# Designing a minibinder for a YdhG-like domain-containing protein

Target, a YdhG-like domain-containing protein: MEKNTPKMQFKNTDEYISSFPENVQNILNKLRDIIRESAPDAEEAISYGMPTFKLNGNLVHFAAYKNHIGFYPTPSGITAFEKELFSYKQSKGAVQFPIDKPIPFDIVKQIVEFRVKENKAKAGTKRTSTKVKSNYI

Starting binder: QEEEKKEEEKKEIKELEKEVEELLEEAKKASLGKAEKLFIKKRQKEYIFYQLYSSDELDKLILKYFDKFMEVVDEKQ

All structures and binding outcomes here are computed predictions, not measurements.

## Variant 1

Q: F66, in the binder's third helix, rests against target M50 and Y72. What does F66H do?

A: It ranks better and becomes the running best. Histidine keeps target Y72 and trades M50 for A94. A smaller, more polar ring may suit this spot near the hydroxyl of Y72.

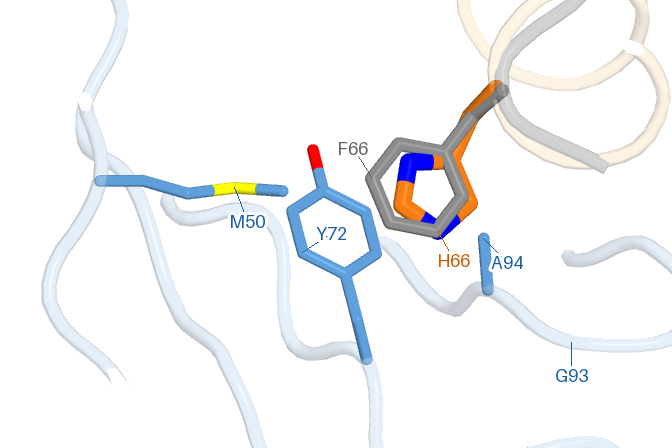
F66H, with the old side chain in gray, the new in orange, and target M50, Y72, G93 and A94 in blue. In every panel, a dashed line is a polar contact in that particular model; the text follows the consensus of the predictions, so the two can differ.

## Variant 2

Q: Binder D67, in the third helix, hydrogen-bonds to target S91 and the backbone of K92 and G93, and also leans on K92. How does D67E fare?

A: It ranks far worse. Glutamate keeps the other contacts but loses the K92 backbone bond. Binder E71 also loses its salt bridge to target K92, while binder H66 gains target M50. The charge is unchanged, so the extra methylene probably misplaces the carboxylate in this target loop.

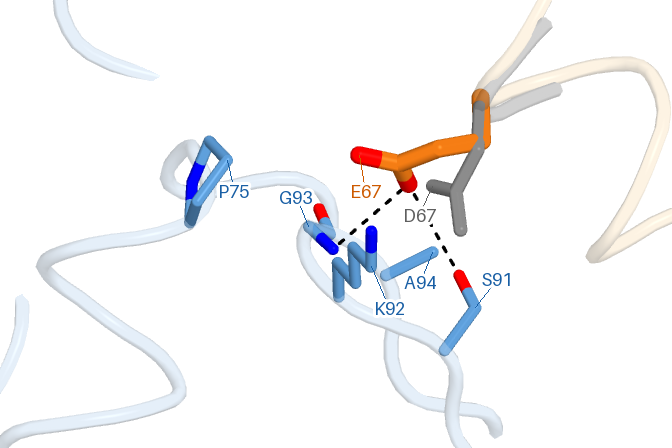
D67E beside target S91, K92, G93 and A94.

## Variant 3

Q: One turn along, binder M70 lies against target Y48. What follows from M70T?

A: The change is predicted to be harmful. Threonine makes no lasting contact with the target, probably because it lacks methionine's reach, and no new contact appears elsewhere.

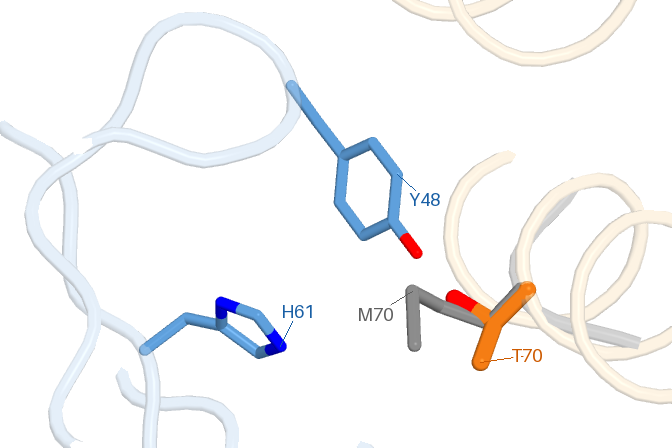
M70T with target Y48 and H61.

## Variant 4

Q: Binder D59, in the third helix, touches target K89 and Q96, with a salt bridge to K89 and a backbone hydrogen bond to Q96. What about D59E?

A: The ranking is about the same, and D59 stays. Both bonds survive despite less packing against K89, and binder I40 and Y50 pick up target Q9 and K66, respectively. A flexible lysine can presumably accommodate either acid.

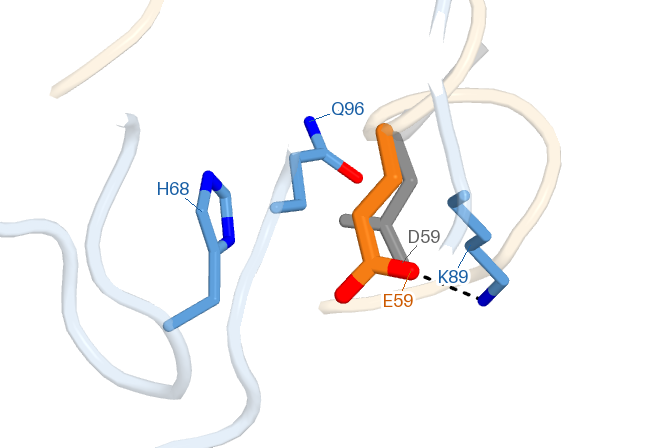
D59E near target H68, K89 and Q96.

## Variant 5

Q: Y47, in the binder's second helix, sits among target P6, M8, F20 and Y65. How does Y47F compare?

A: It is predicted to be harmless but is not adopted. Phenylalanine meets the same residues, suggesting that the hydroxyl adds little on this largely nonpolar patch.

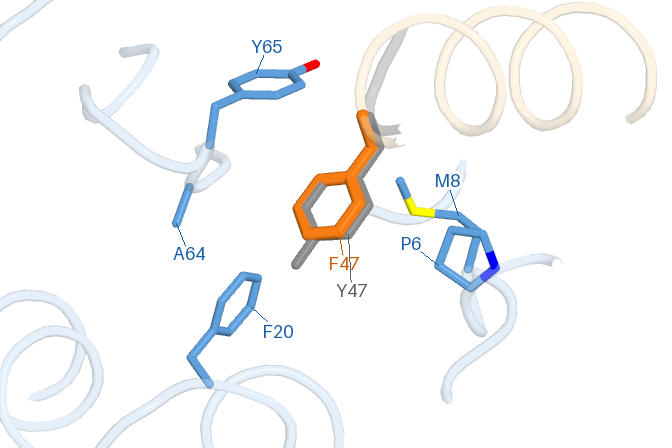
Y47F among target P6, M8, F20 and Y65.

## Variant 6

Q: Binder L63, in the third helix, spans target K89, Q90, S91, A94 and Q96. What is the effect of L63V?

A: The variant is predicted to bind more weakly. Valine no longer reaches K89 or Q90, and binder Y47 loses target F20. The shorter side chain probably covers this loop less fully, and its branching near the backbone is less favorable in a helix.

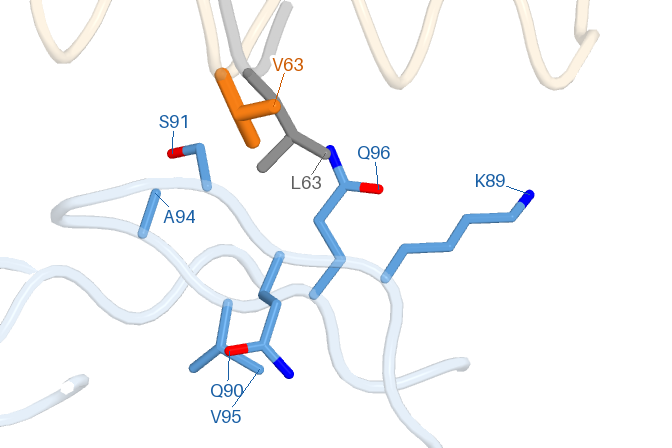
L63V against target K89, Q90, S91, A94 and Q96.

## Variant 7

Q: Neighboring binder residue I62 only grazes target Y65 and Q96. What happens with I62N?

A: It is predicted to stabilize the complex, and the running best now carries F66H and I62N. Asparagine hydrogen-bonds to target Q96, so an amide may suit this polar spot better than an underused hydrocarbon.

Other shifts could contribute. Binder Q51 now touches target K66 and forms a backbone hydrogen bond with it, and binder M70 reaches target H61. Binder S54 loses its hydrogen bond to target N67, and binder E71 its salt bridge to target K92.

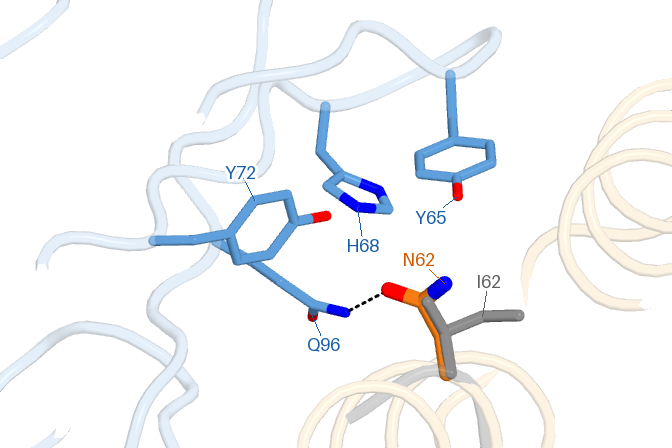
I62N with target Y65, H68, Y72 and Q96.

## Variant 8

Q: Binder I40, in the second helix, contacts target M8 and Y48. How does I40E rank?

A: About level with the running best, which stands. Glutamate keeps Y48 and exchanges M8 for G49. Its methylenes may supply enough packing while the charge stays in water.

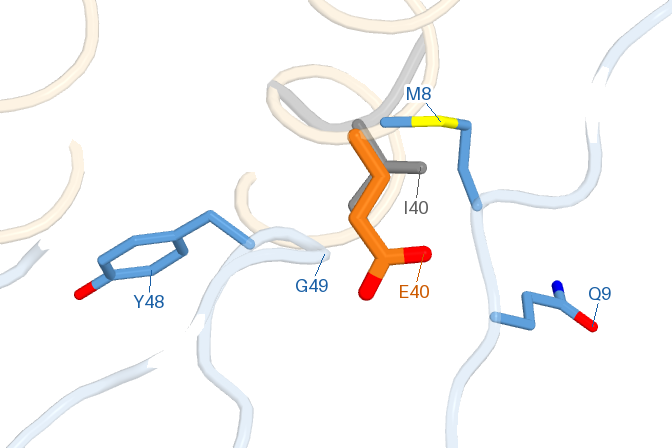
I40E near target M8, Q9, Y48 and G49.

## Variant 9

Q: Binder R43, in the second helix, touches target M8 and M50 and hydrogen-bonds to Y65 and the backbone of Y48 and G49. What does R43I do?

A: The change is predicted to be neutral, and R43 stays. Isoleucine gives up those hydrogen bonds but nestles against target M8, M50 and Y65. Binder I40, N62 and H66 gain target G49, H68 and M50, respectively, while binder M70 loses target H61. Nonpolar packing and these adjustments may offset the missing bonds.

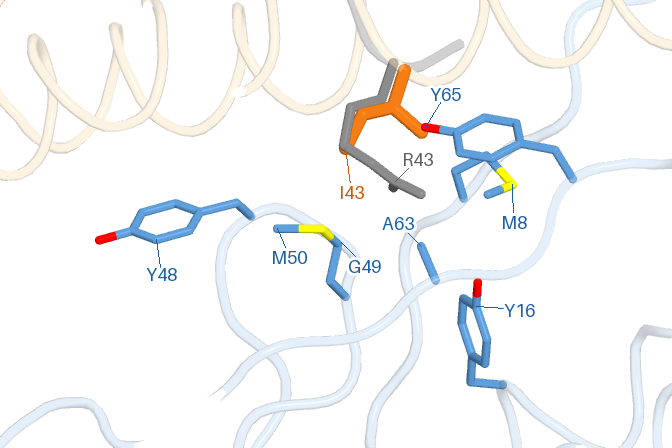
R43I among target M8, Y48, G49, M50 and Y65.

## Variant 10

Q: Late in the third helix, binder V73 meets target Y48. What comes of V73L?

A: The ranking hardly moves, so valine is kept. Leucine also meets Y48, which seems to accept either hydrocarbon. Binder F39 gains target M50, binder M70 trades target H61 for Y136, and binder D74 hydrogen-bonds to the backbone of target N135, all without net benefit.

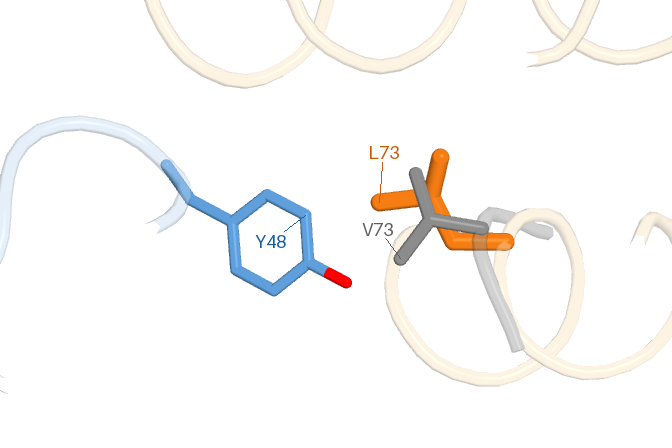
V73L beside target Y48.

## Variant 11

Q: Binder E36, in the second helix, also rests on target Y48. How does E36I fare?

A: It is predicted to be harmless, and the running best is unchanged. Isoleucine keeps the contact, though binder M70 loses target H61. Glutamate's carbon chain probably matters more here than its charge.

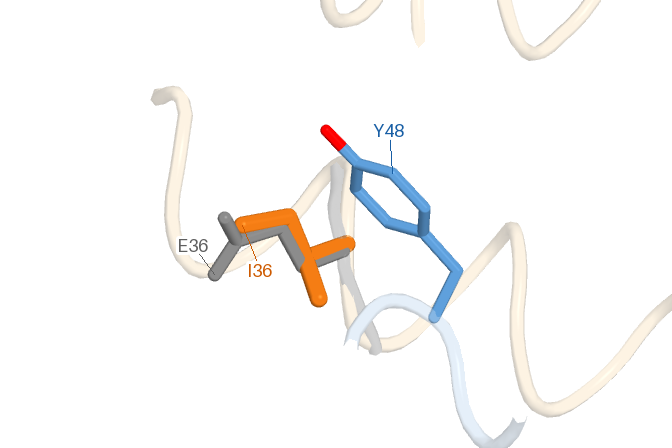
E36I beside target Y48.

## Variant 12

Q: Binder Y50, in the second helix, lies against target Y65 and H68. What is the result of Y50A?

A: It is predicted to destabilize the complex. Alanine leaves both rings and merely brushes target K66. Binder I40 loses target M8, while binder S54 regains its bond to target N67. A methyl group probably cannot replace the broad surface of an aromatic ring.

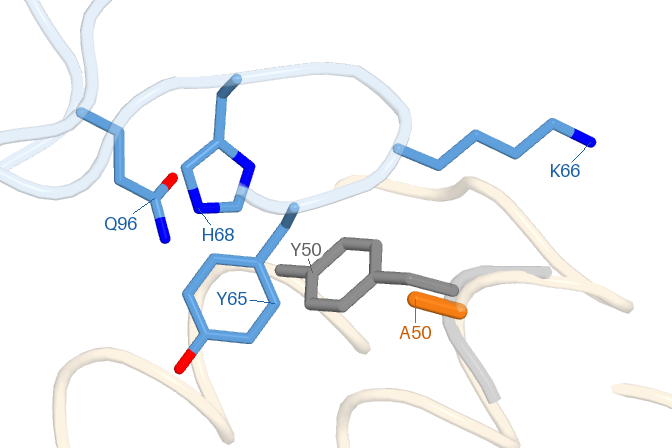
Y50A with target Y65, K66, H68 and Q96.

## Variant 13

Q: Binder Y47 still contacts target P6, M8, F20 and Y65. What about Y47N?

A: The variant ranks about the same and is set aside. Asparagine retains only Y65. Binder I40 loses target M8, binder Q44 loses packing with target P6, and binder Q51 loses its backbone bond to target K66. The contacts do not explain why this costs so little.

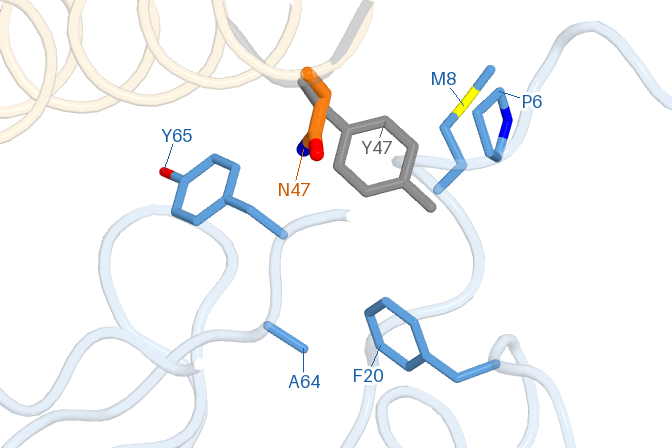
Y47N among target P6, M8, F20 and Y65.

## Variant 14

Q: With N62 in the binder, M70 touches both target Y48 and H61. What does M70T do in this setting?

A: This time it is predicted to be neutral, and methionine stays. Threonine again lacks a lasting target contact, but binder E71 recovers its salt bridge to target K92. That may compensate in a way it could not in variant 3, whose parent already had the bridge.

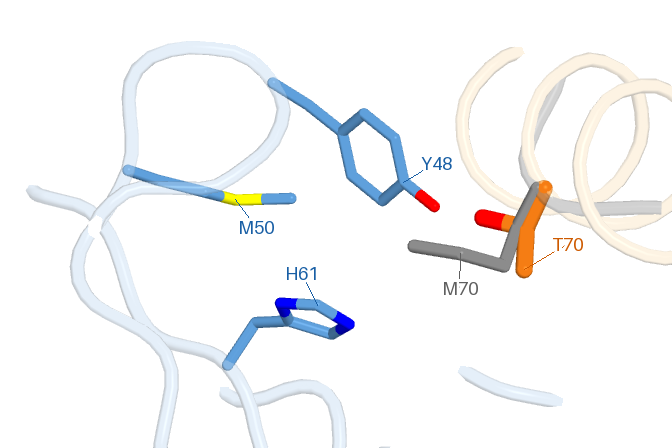
M70T with target Y48, M50 and H61.

## Variant 15

Q: Binder Y50 still sits against target Y65 and H68. How does Y50F compare?

A: Predicted binding is essentially unchanged, so tyrosine remains. Phenylalanine preserves both contacts. Together with Y50A, this suggests that the ring matters and the hydroxyl is dispensable.

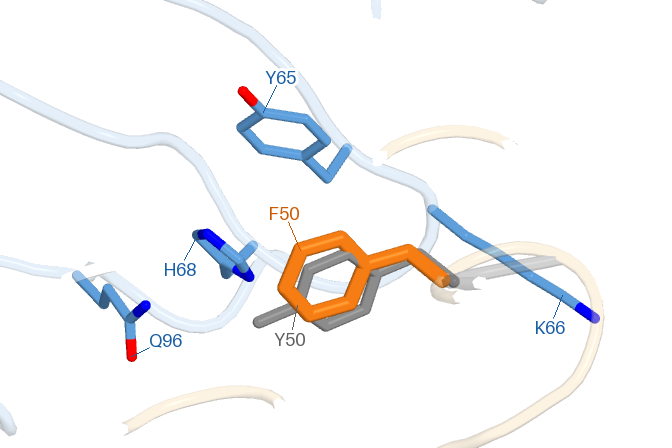
Y50F with target Y65, K66, H68 and Q96.

## Variant 16

Q: Binder I40 lies between target M8 and Y48. What follows from I40V?

A: It ranks alongside the running best without replacing it. Valine reaches both residues. Since glutamate is also tolerated, this position seems undemanding about size and polarity.

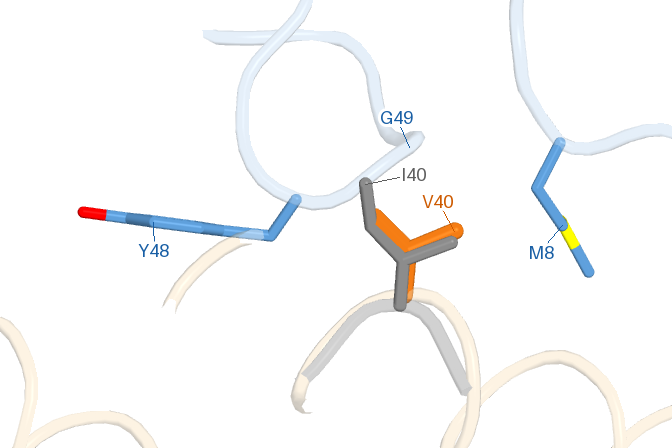
I40V near target M8, Y48 and G49.

## Variant 17

Q: Binder V73 touches target Y48. What is the effect of V73I?

A: The change is predicted to be harmless and is not kept. Isoleucine holds Y48, as leucine does, so extra bulk appears to bring nothing. Binder Q44 loses packing with target P6, binder M70 loses target H61, and binder Q77 loses a hydrogen bond to target Y48.

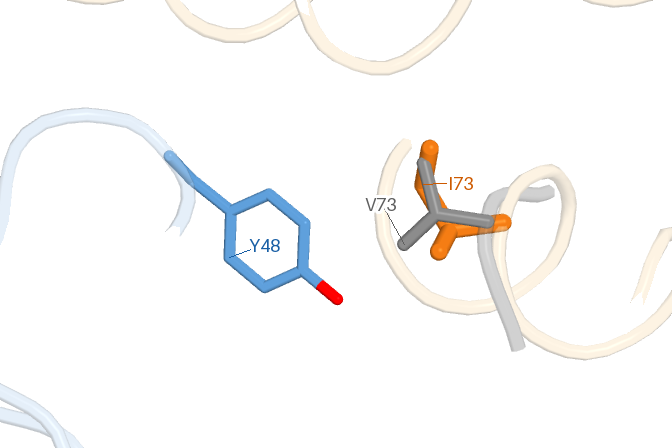
V73I beside target Y48.

## Variant 18

Q: Binder E46, in the second helix, has only slight contact with target Y65. How does E46V fare?

A: The ranking is much the same, and E46 stays. Valine is equally marginal, which may explain the tolerance. Binder Q51 loses packing with target K66, and binder D59 and N62 lose their hydrogen bonds to target Q96. The N62 bond may therefore not be the whole reason I62N helps.

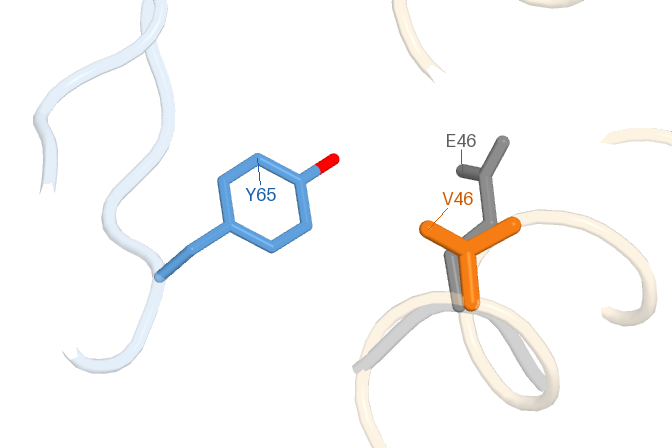
E46V beside target Y65.

## The best design

Variant 7, carrying F66H and I62N, is the best overall. It ranks far better than the starting binder, and its interface is predicted with confidence.

Final binder: QEEEKKEEEKKEIKELEKEVEELLEEAKKASLGKAEKLFIKKRQKEYIFYQLYSSDELDKLNLKYHDKFMEVVDEKQ

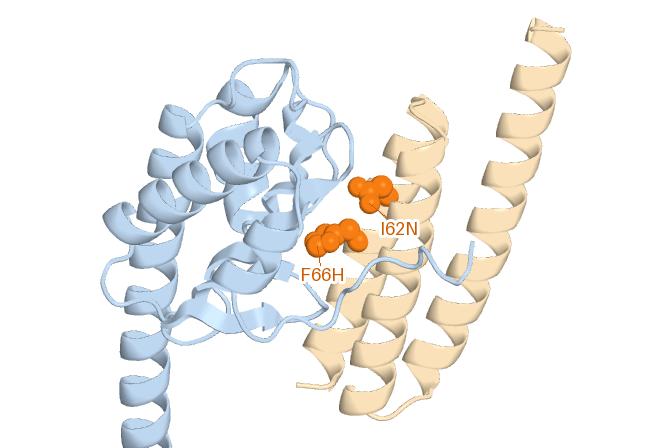
The final complex, with the target in pale blue, the binder in pale orange, and the side chains that differ from the start as orange spheres.

## What this target wants

The predictions favor a close fit between the binder's third helix and the target stretch from K89 to Q96. Binder position 67 does best with a short acid, aspartate, bonded to target S91 and the backbone of K92 and G93. Position 63 favors leucine's reach across that loop. Polar side chains are preferred to the starting hydrophobic ones at 62 and 66: asparagine near target Q96, and histidine against target Y72 and A94. Either acid serves at 59, opposite target K89.

On the binder's second helix, the predictions favor an aromatic ring at 50, against target Y65 and H68. Positions 43 and 47 have extensive contacts yet tolerate very different side chains, and 36, 40, 46 and 73 also accept every replacement tried.

The changes predicted to be worth avoiding are lengthening binder D67 to glutamate, shortening L63 to valine, and cutting Y50 to alanine. Methionine is the safer choice at 70, facing target Y48, because threonine is harmful in one setting and only neutral in the other.